Engineer: The target is a non-heme iron oxygenase ferredoxin subunit from a Candidatus Heimdallarchaeota archaeon: MKEKILMSTLKLCSVSEIPDNDVKTFKIENKDIAVFKVEGKFYAIDRLCTHLKGNLAKGKLDGKTIKCPLHGSVFSLKTGELLRPPGTVAGWFKKAKNTHIYKTSVKDGLLYIEIKE

The starting design is a 90-residue minibinder: MSEREREIEELMKRLKKAGKELMEMLSKLLDRAEDKSPVHKRILKIDAVFEAFHNAIKKGKGSLEAIDRAIKRYKEEQKKEIEELAKRIQ

Folding the sequences together gives this model.
């Protein structure tokens, strides 16, 4: 199989390992992922901000948005869309982009993620 | 448009260009660095200084020529510091 055919579905953890309004990080298949739990649902995104690689897992979670702690870029956890650019002069120097999101699922109390190889 | 307003606009363009050049260098280091903290600390220091340059230009206090020279000097100093940082990163 020499093609980009299948999404791998990988087990991350028990759903109980991530408290509500909290985050857990995973390094899987050369991806560095932050998984947030909000209102019982799980949202997986790239951990490093598209601006200057700030750690989104240390950012401010507000509803279904995450604010990067480095320069304040805000992303939608649902869509990966950049909702607010980085602040101050840093936004002039380098633009942030939408982040990548990963599909998650829950089965029998276990959290799974889909990864494209 | 007054001549001073044009000078401010041109100086602001040079400030933005200098910042973009430094951040491009630092972004390349972030790609290589497993521990990004030293690079992030450098970024934050540069941000603070460029914010100060921006405010000085905006308020128009002091000599625009002196500010321009300070920007050029700081940019060259930071290029050297970034190159030294690059030698310490794996």
């Amino acid at each position: 199989m020499k093609e980009k055919i299948l999404m791998s579905t990988l087990k991350l953890c028990s759903v109980s390992e991530i408290p509500d309004n909290d985050v857990k990080t995973f390094k899987i298949e050369n991806k560095d992922i932050a998984v947030f739990k909000v209102e019982g649902k799980f949202y997986a995104i790239d951990r490093l901000c598209t601006h200057l690689k700030g750690n989104l897992a240390k950012g401010k979670l507000d509803g279904k948005t995450i604010k990067c702690p480095l320069h304040g870029s805000v992303f939608s956890l649902k869509t990966g869309e950049l909702l607010r650019p980085p602040g101050t002069v840093a936004g002039w120097f380098k633009k942030a982009k939408n982040t990548h999101i990963y599909k998650t699922s829950v089965k029998d109390g276990l959290l799974y993620i889909e990864i494209k190889e | 448009m007054s001549e001073r307003e044009r000078e401010i606009e041109e100086l602001m363009k040079r400030l933005k260009k200098a910042g973009k050049e430094l951040m491009e260098m630092l972004s390349k280091l972030l790609d290589r660095a497993e521990d990004k903290s030293p690079v992030h600390k450098r970024i934050l220091k540069i941000d603070a200084v460029f914010e100060a340059f921006h405010n000085a230009i905006k308020k128009g206090k002091g000599s625009l020529e002196a500010i321009d020279r300070a920007i050029k000097r700081y940019k060259e100093e930071q290029k050297k510091e970034i190159e030294e940082l690059a030698k310490r990163i794996q």

How does it sit?

Analyst: Every structure and binding outcome here is a computed prediction, with no assay behind it. The binder's first two helices lie across two target patches. One is made of loops, with Leu48, Leu52, Lys53, Leu70 and His71. The other is helical, with Val89, Trp92 and Phe93.

Engineer: The binder's Lys20, in helix 1, rests against the target's Trp92 and Phe93. Is Lys20→Phe favourable or unfavourable for binding?

Analyst: Unfavourable, by prediction. The new ring only grazes Phe93 and loses Trp92. A rigid ring probably cannot follow this surface as the flexible lysine does.

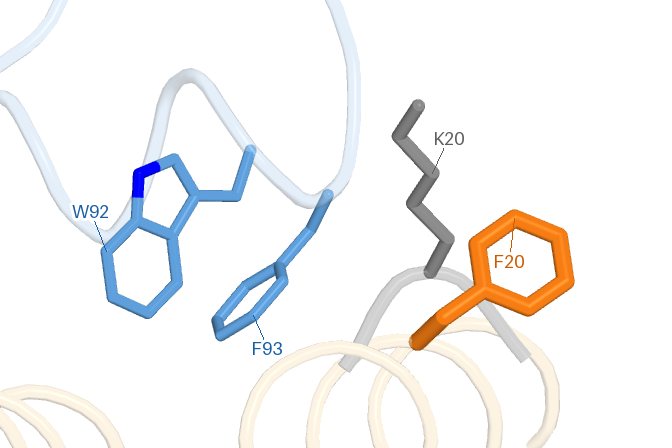
Lys20→Phe beside the target's Trp92 and Phe93, with the old side chain gray, the new one orange and target residues blue. The close-ups each come from a single predicted structure, whose polar contacts are dashed; the description keeps to bonds found in a majority of the models.

Engineer: Leu30, also in helix 1, packs against the target's Leu52 and Lys53. Would Leu30→Met be preferred over the reference, our best design so far?

Analyst: No, the reference is predicted to bind far better. The variant has no reliable placement on the target. Both side chains are hydrophobic, so leucine's compact, branched shape may be what matters.

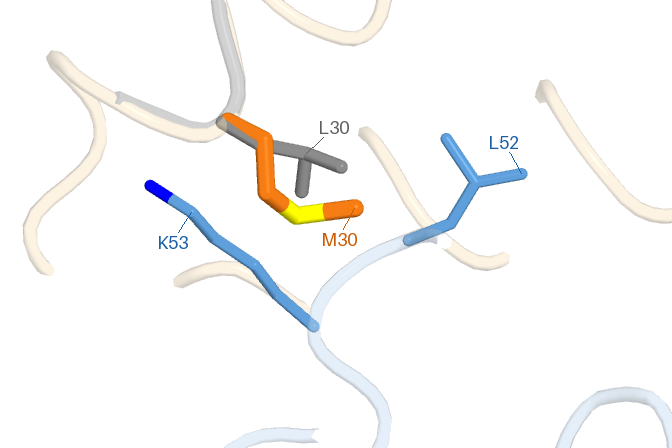
Leu30→Met, laid onto the earlier design's pose, with the target's Leu52 and Lys53.

Engineer: Lys36, in helix 2, touches the target's Leu48 and Lys53, close to the latter's positive charge. True or false: Lys36→Pro would cost some binding.

Analyst: True, predicted binding drops. Proline makes no lasting contact, and the binder's Met12 loses the target's Trp92. The lost packing, or proline's constraint on the backbone, seems to outweigh any relief from repulsion.

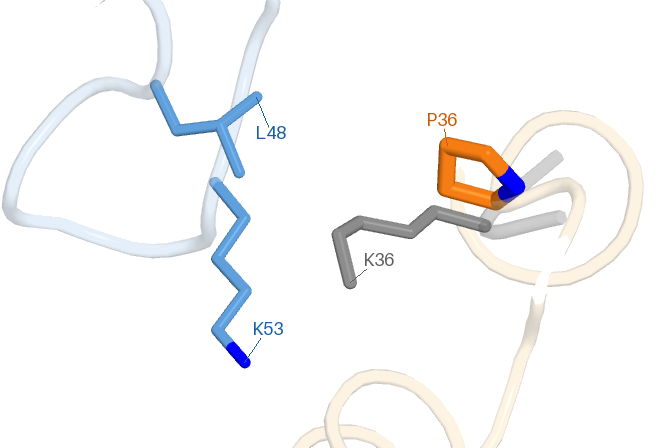
Lys36→Pro with the target's Leu48 and Lys53.

Engineer: Asp47, in helix 2, touches and hydrogen-bonds to the target's His71. With Asp47→Ala, should we expect improvement?

Analyst: No, expect a steep decline. The binder's position becomes uncertain. Alanine's methyl group cannot make that hydrogen bond, which likely helps locate the helix.

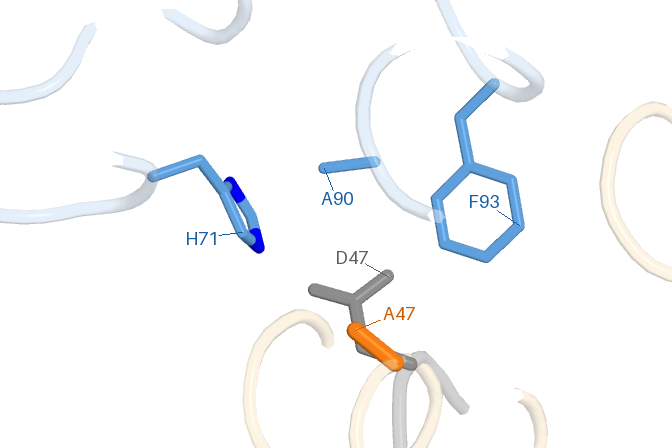
Asp47→Ala with the target's His71, Ala90 and Phe93.

Engineer: His40, in the same helix, hydrogen-bonds to the target backbone at Leu52 and Lys53 and lies against Leu70. Does His40→Arg make the binder less sticky?

Analyst: Yes, much less sticky in the prediction, with no convincing docked arrangement. Backbone hydrogen bonds demand precise spacing. Arginine is probably too long, and it brings positive charge toward the target's Lys53.

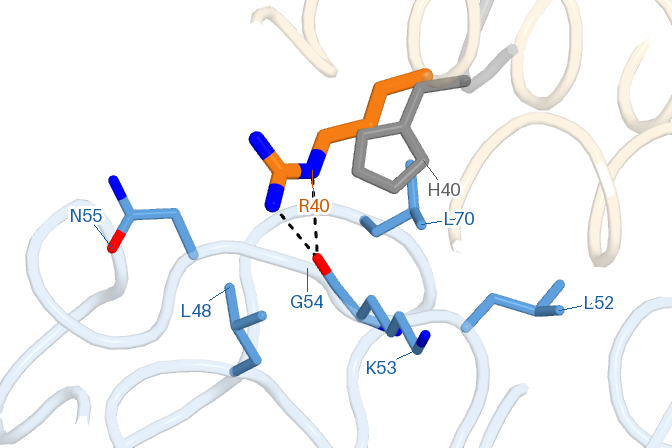
His40→Arg with the target's Leu48, Leu52, Lys53 and Leu70.

Engineer: Asp31, in helix 1, forms a salt bridge with the target's Lys53. Can Asp31→Trp be regarded as beneficial?

Analyst: No, it is predicted to be highly detrimental, and the complex is left poorly defined. Tryptophan removes the complementary charge and adds bulk, and either could be responsible.

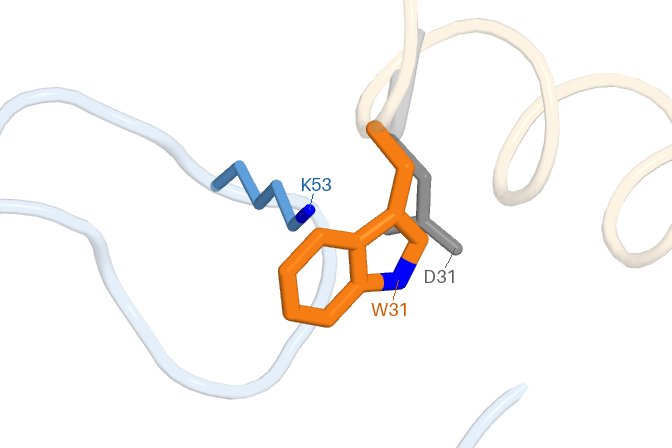
Asp31→Trp, laid onto the earlier design's pose, with the target's Lys53.

Engineer: Glu51, in helix 2, leans on the target's Val89. Is Glu51→Arg favourable or unfavourable?

Analyst: Strongly unfavourable, as modelled, with no dependable binding geometry. One packing contact hardly explains so much. Reversing the charge may be costly near a target surface that carries several lysines.

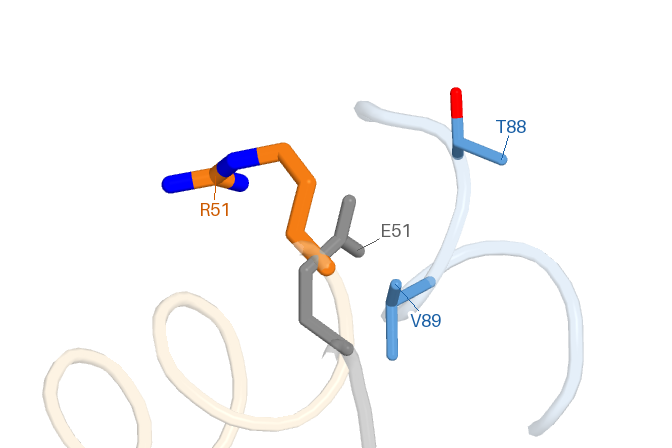
Glu51→Arg with the target's Thr88 and Val89.

Engineer: Lys16, in helix 1, lies along the target's Trp92. Would Lys16→Gln be preferred over the reference?

Analyst: No, the reference is expected to bind better. Glutamine still touches Trp92, but the binder's Lys20 loses the target's Phe93, and its Lys36 loses Leu48. A shorter, polar side chain may support the ring less well and let the binder shift.

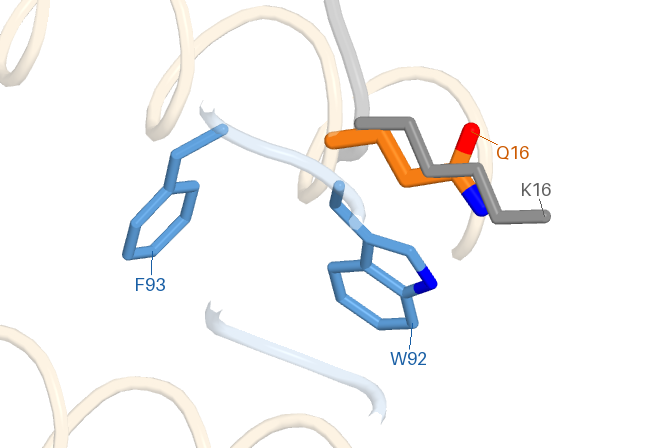
Lys16→Gln with the target's Trp92 and Phe93.

Engineer: Ser27, in helix 1, only brushes the target's Leu52 and Lys94. True or false: Ser27→Asp would cost some binding.

Analyst: False; it gains predicted binding and becomes the reference. Aspartate packs against both residues and forms salt bridges with the target's Lys53 and Lys94. The binder's Lys36 also no longer brings its charge close to Lys53. The likely benefit is a negative charge placed between positive ones.

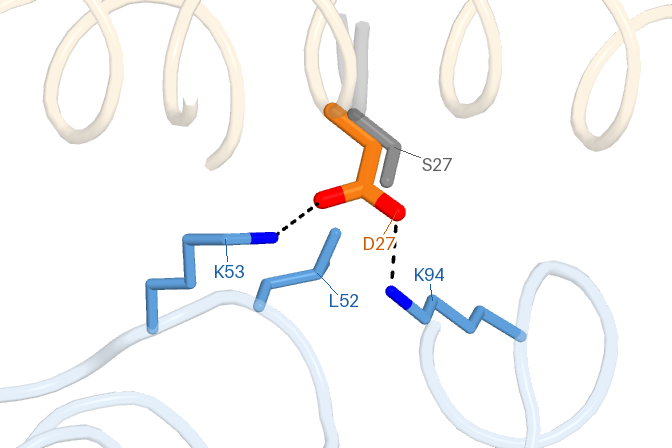
Ser27→Asp with the target's Leu52, Lys53 and Lys94.

Engineer: Phe50, in helix 2, packs against the target's Phe93. If we add Phe50→His to this reference, should we expect improvement?

Analyst: No, expect a large decline. Histidine still touches Phe93, so the contacts alone don't explain it. Its smaller, more polar ring is presumably a poorer partner for a hydrophobic surface.

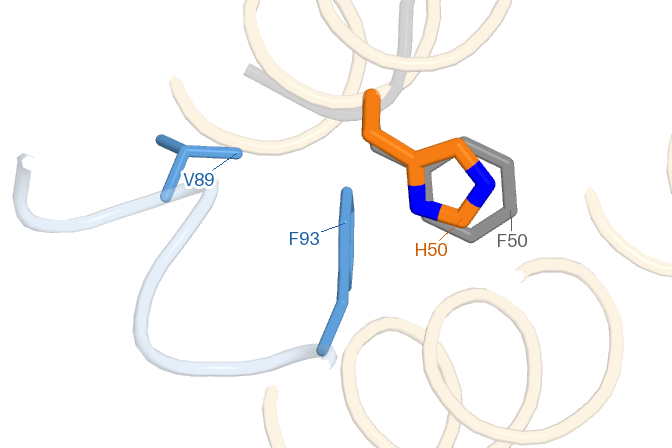
Phe50→His with the target's Val89 and Phe93.

Engineer: Gly19, in helix 1, makes only glancing contact with the target's Phe93. Does Gly19→Ile make the binder less sticky?

Analyst: Yes, the prediction is less sticky. Isoleucine reaches the target's Trp92, and the binder's Glu24 and Asp27 now touch Phe93. However, its Phe50 loses Phe93, and Asp27 stops packing against the target's Lys94. The added bulk seems to push the interface into a poorer arrangement.

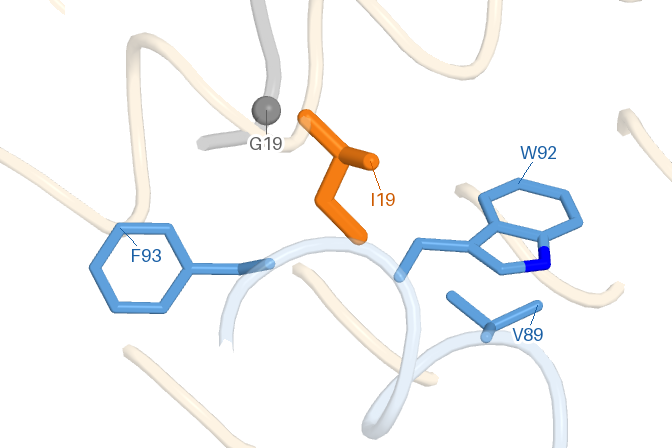
Gly19→Ile with the target's Val89, Trp92 and Phe93.

Engineer: Asp27 packs against the target's Leu52 and Lys94 and pairs with the charges of Lys53 and Lys94. Is Asp27→Ala beneficial?

Analyst: No, the computed effect is severely detrimental. Alanine just skims Leu52, and the salt bridges are gone. Serine and alanine both trail aspartate, which points to the carboxylate as the useful feature.

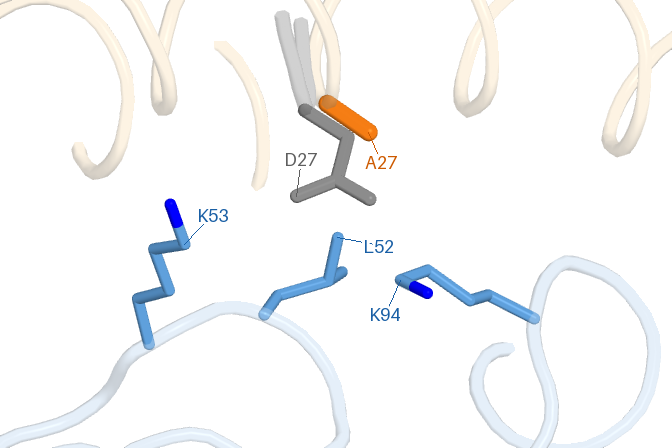
Asp27→Ala with the target's Leu52, Lys53 and Lys94.

Engineer: Met23, in helix 1, touches the target's Phe93. Is Met23→Tyr favourable or unfavourable?

Analyst: Strongly favourable in the prediction, so the reference now carries Tyr23 along with Asp27. Tyrosine keeps Phe93 and also packs against the target's Leu52, Ala90 and Lys94. Its broad ring appears to fill the space between the loop and helical patches, tying them into one interface.

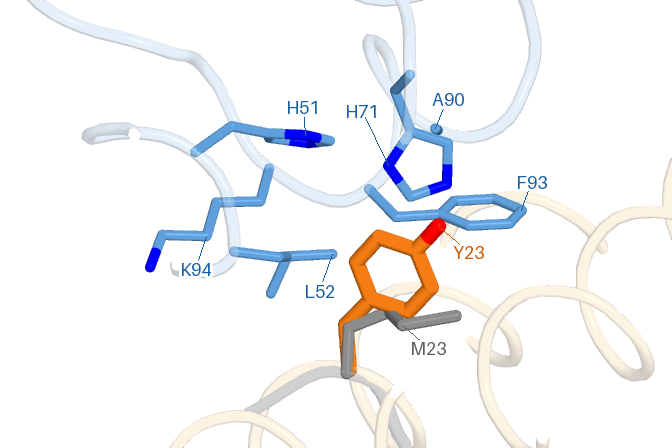
Met23→Tyr with the target's Leu52, Ala90, Phe93 and Lys94.

Engineer: Lys16 still rests on the target's Trp92. Would Lys16→Leu be preferred over this reference?

Analyst: No; neither is predicted to bind better, so lysine stays. Leucine touches the target's Trp92 and Phe93, while the binder's Met12 loses Trp92, perhaps an even trade. Taken with the glutamine result, this suggests that a hydrocarbon surface matters more here than charge.

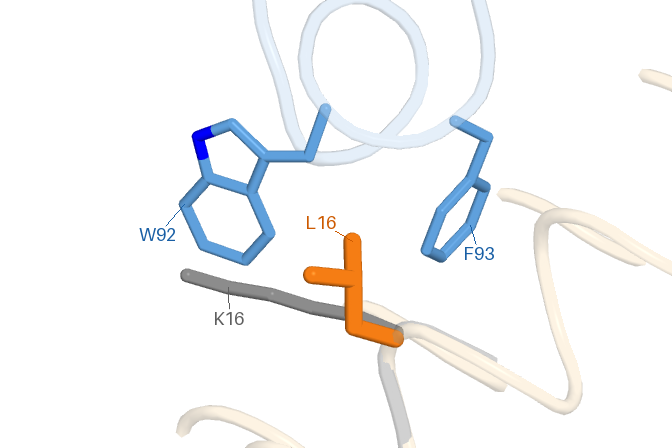
Lys16→Leu with the target's Trp92 and Phe93.

Engineer: Glu51 still touches the target's Val89. True or false: with Tyr23 and Asp27 present, Glu51→Arg would cost some binding.

Analyst: True, modelled binding falls, though less sharply than before. The binder keeps a defined position, but arginine scarcely reaches Val89. The improved interface may cushion a substitution that still fits poorly.

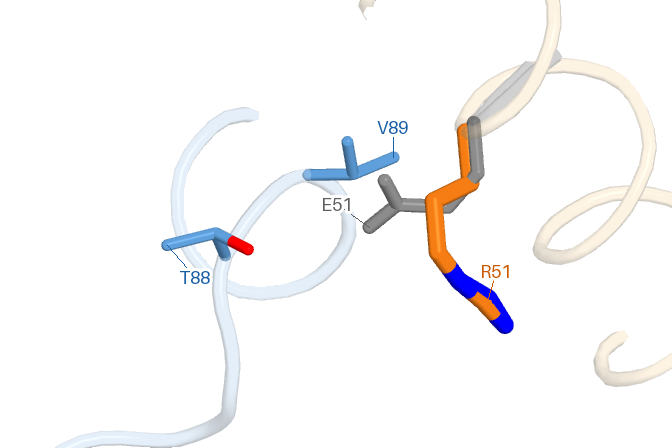
Glu51→Arg in the Tyr23/Asp27 design, with the target's Thr88 and Val89.

Engineer: In this reference, Lys20 packs against the target's Phe93 alone. With Lys20→Ser, should we expect improvement?

Analyst: No, expect no meaningful change, and the reference stands. Serine hydrogen-bonds to the backbone of Phe93, while the binder's Leu15 picks up the target's Trp92 and its His54 picks up Val89. These may offset the lost packing. The position seems to accept a small polar group or a flexible chain more readily than phenylalanine, though that was tried in the starting design.

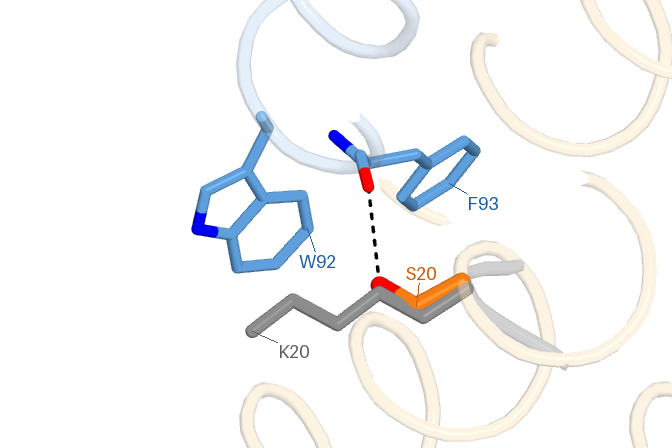
Lys20→Ser with the target's Trp92 and Phe93.

Engineer: Tyr23 contacts the target's Leu52, Ala90, Phe93 and Lys94. Does Tyr23→Ser make the binder less sticky?

Analyst: Yes, far less sticky by prediction, and no trustworthy complex emerges. Serine keeps a hydroxyl but lacks the ring and the reach. With methionine also behind tyrosine, filling this space looks important.

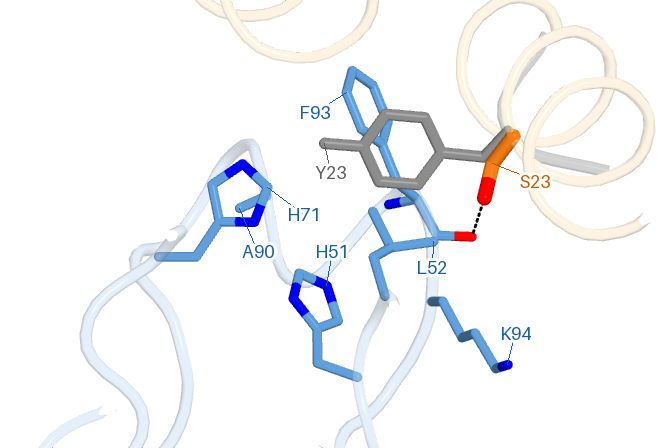
Tyr23→Ser with the target's Leu52, Ala90, Phe93 and Lys94.

Engineer: Which design comes out best overall?

Analyst: The one carrying Met23→Tyr/Ser27→Asp. Its interface is confidently modelled, and it is predicted to bind far better than the start.

Its sequence is: MSEREREIEELMKRLKKAGKELYEMLDKLLDRAEDKSPVHKRILKIDAVFEAFHNAIKKGKGSLEAIDRAIKRYKEEQKKEIEELAKRIQ

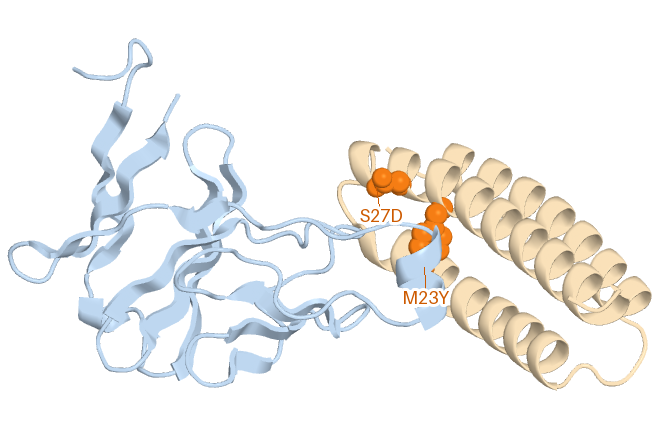
The whole final complex, with the target pale blue, the binder pale orange and the changed side chains, Tyr23 and Asp27, as orange spheres.

Engineer: What does this target want from a binder?

Analyst: The predictions favour a large aromatic at binder position 23, spanning the target's Leu52, Ala90, Phe93 and Lys94. They favour aspartates at 27 and 31, facing the target's Lys53 and, for 27, Lys94 too. They also favour keeping the binder's His40 against the loop backbone, Asp47 against the target's His71, Leu30 against Leu52 and Phe50 against Phe93.

The binder's edges are more forgiving: lysine or leucine serves at 16, and lysine or serine at 20. The predictions argue against shrinking 23, stripping the acids from 27, 31 or 47, and putting arginine at 40 or 51. They also discourage bulk at 19, phenylalanine at 20, proline at 36, glutamine at 16, and even the similar-looking methionine at 30 and histidine at 50.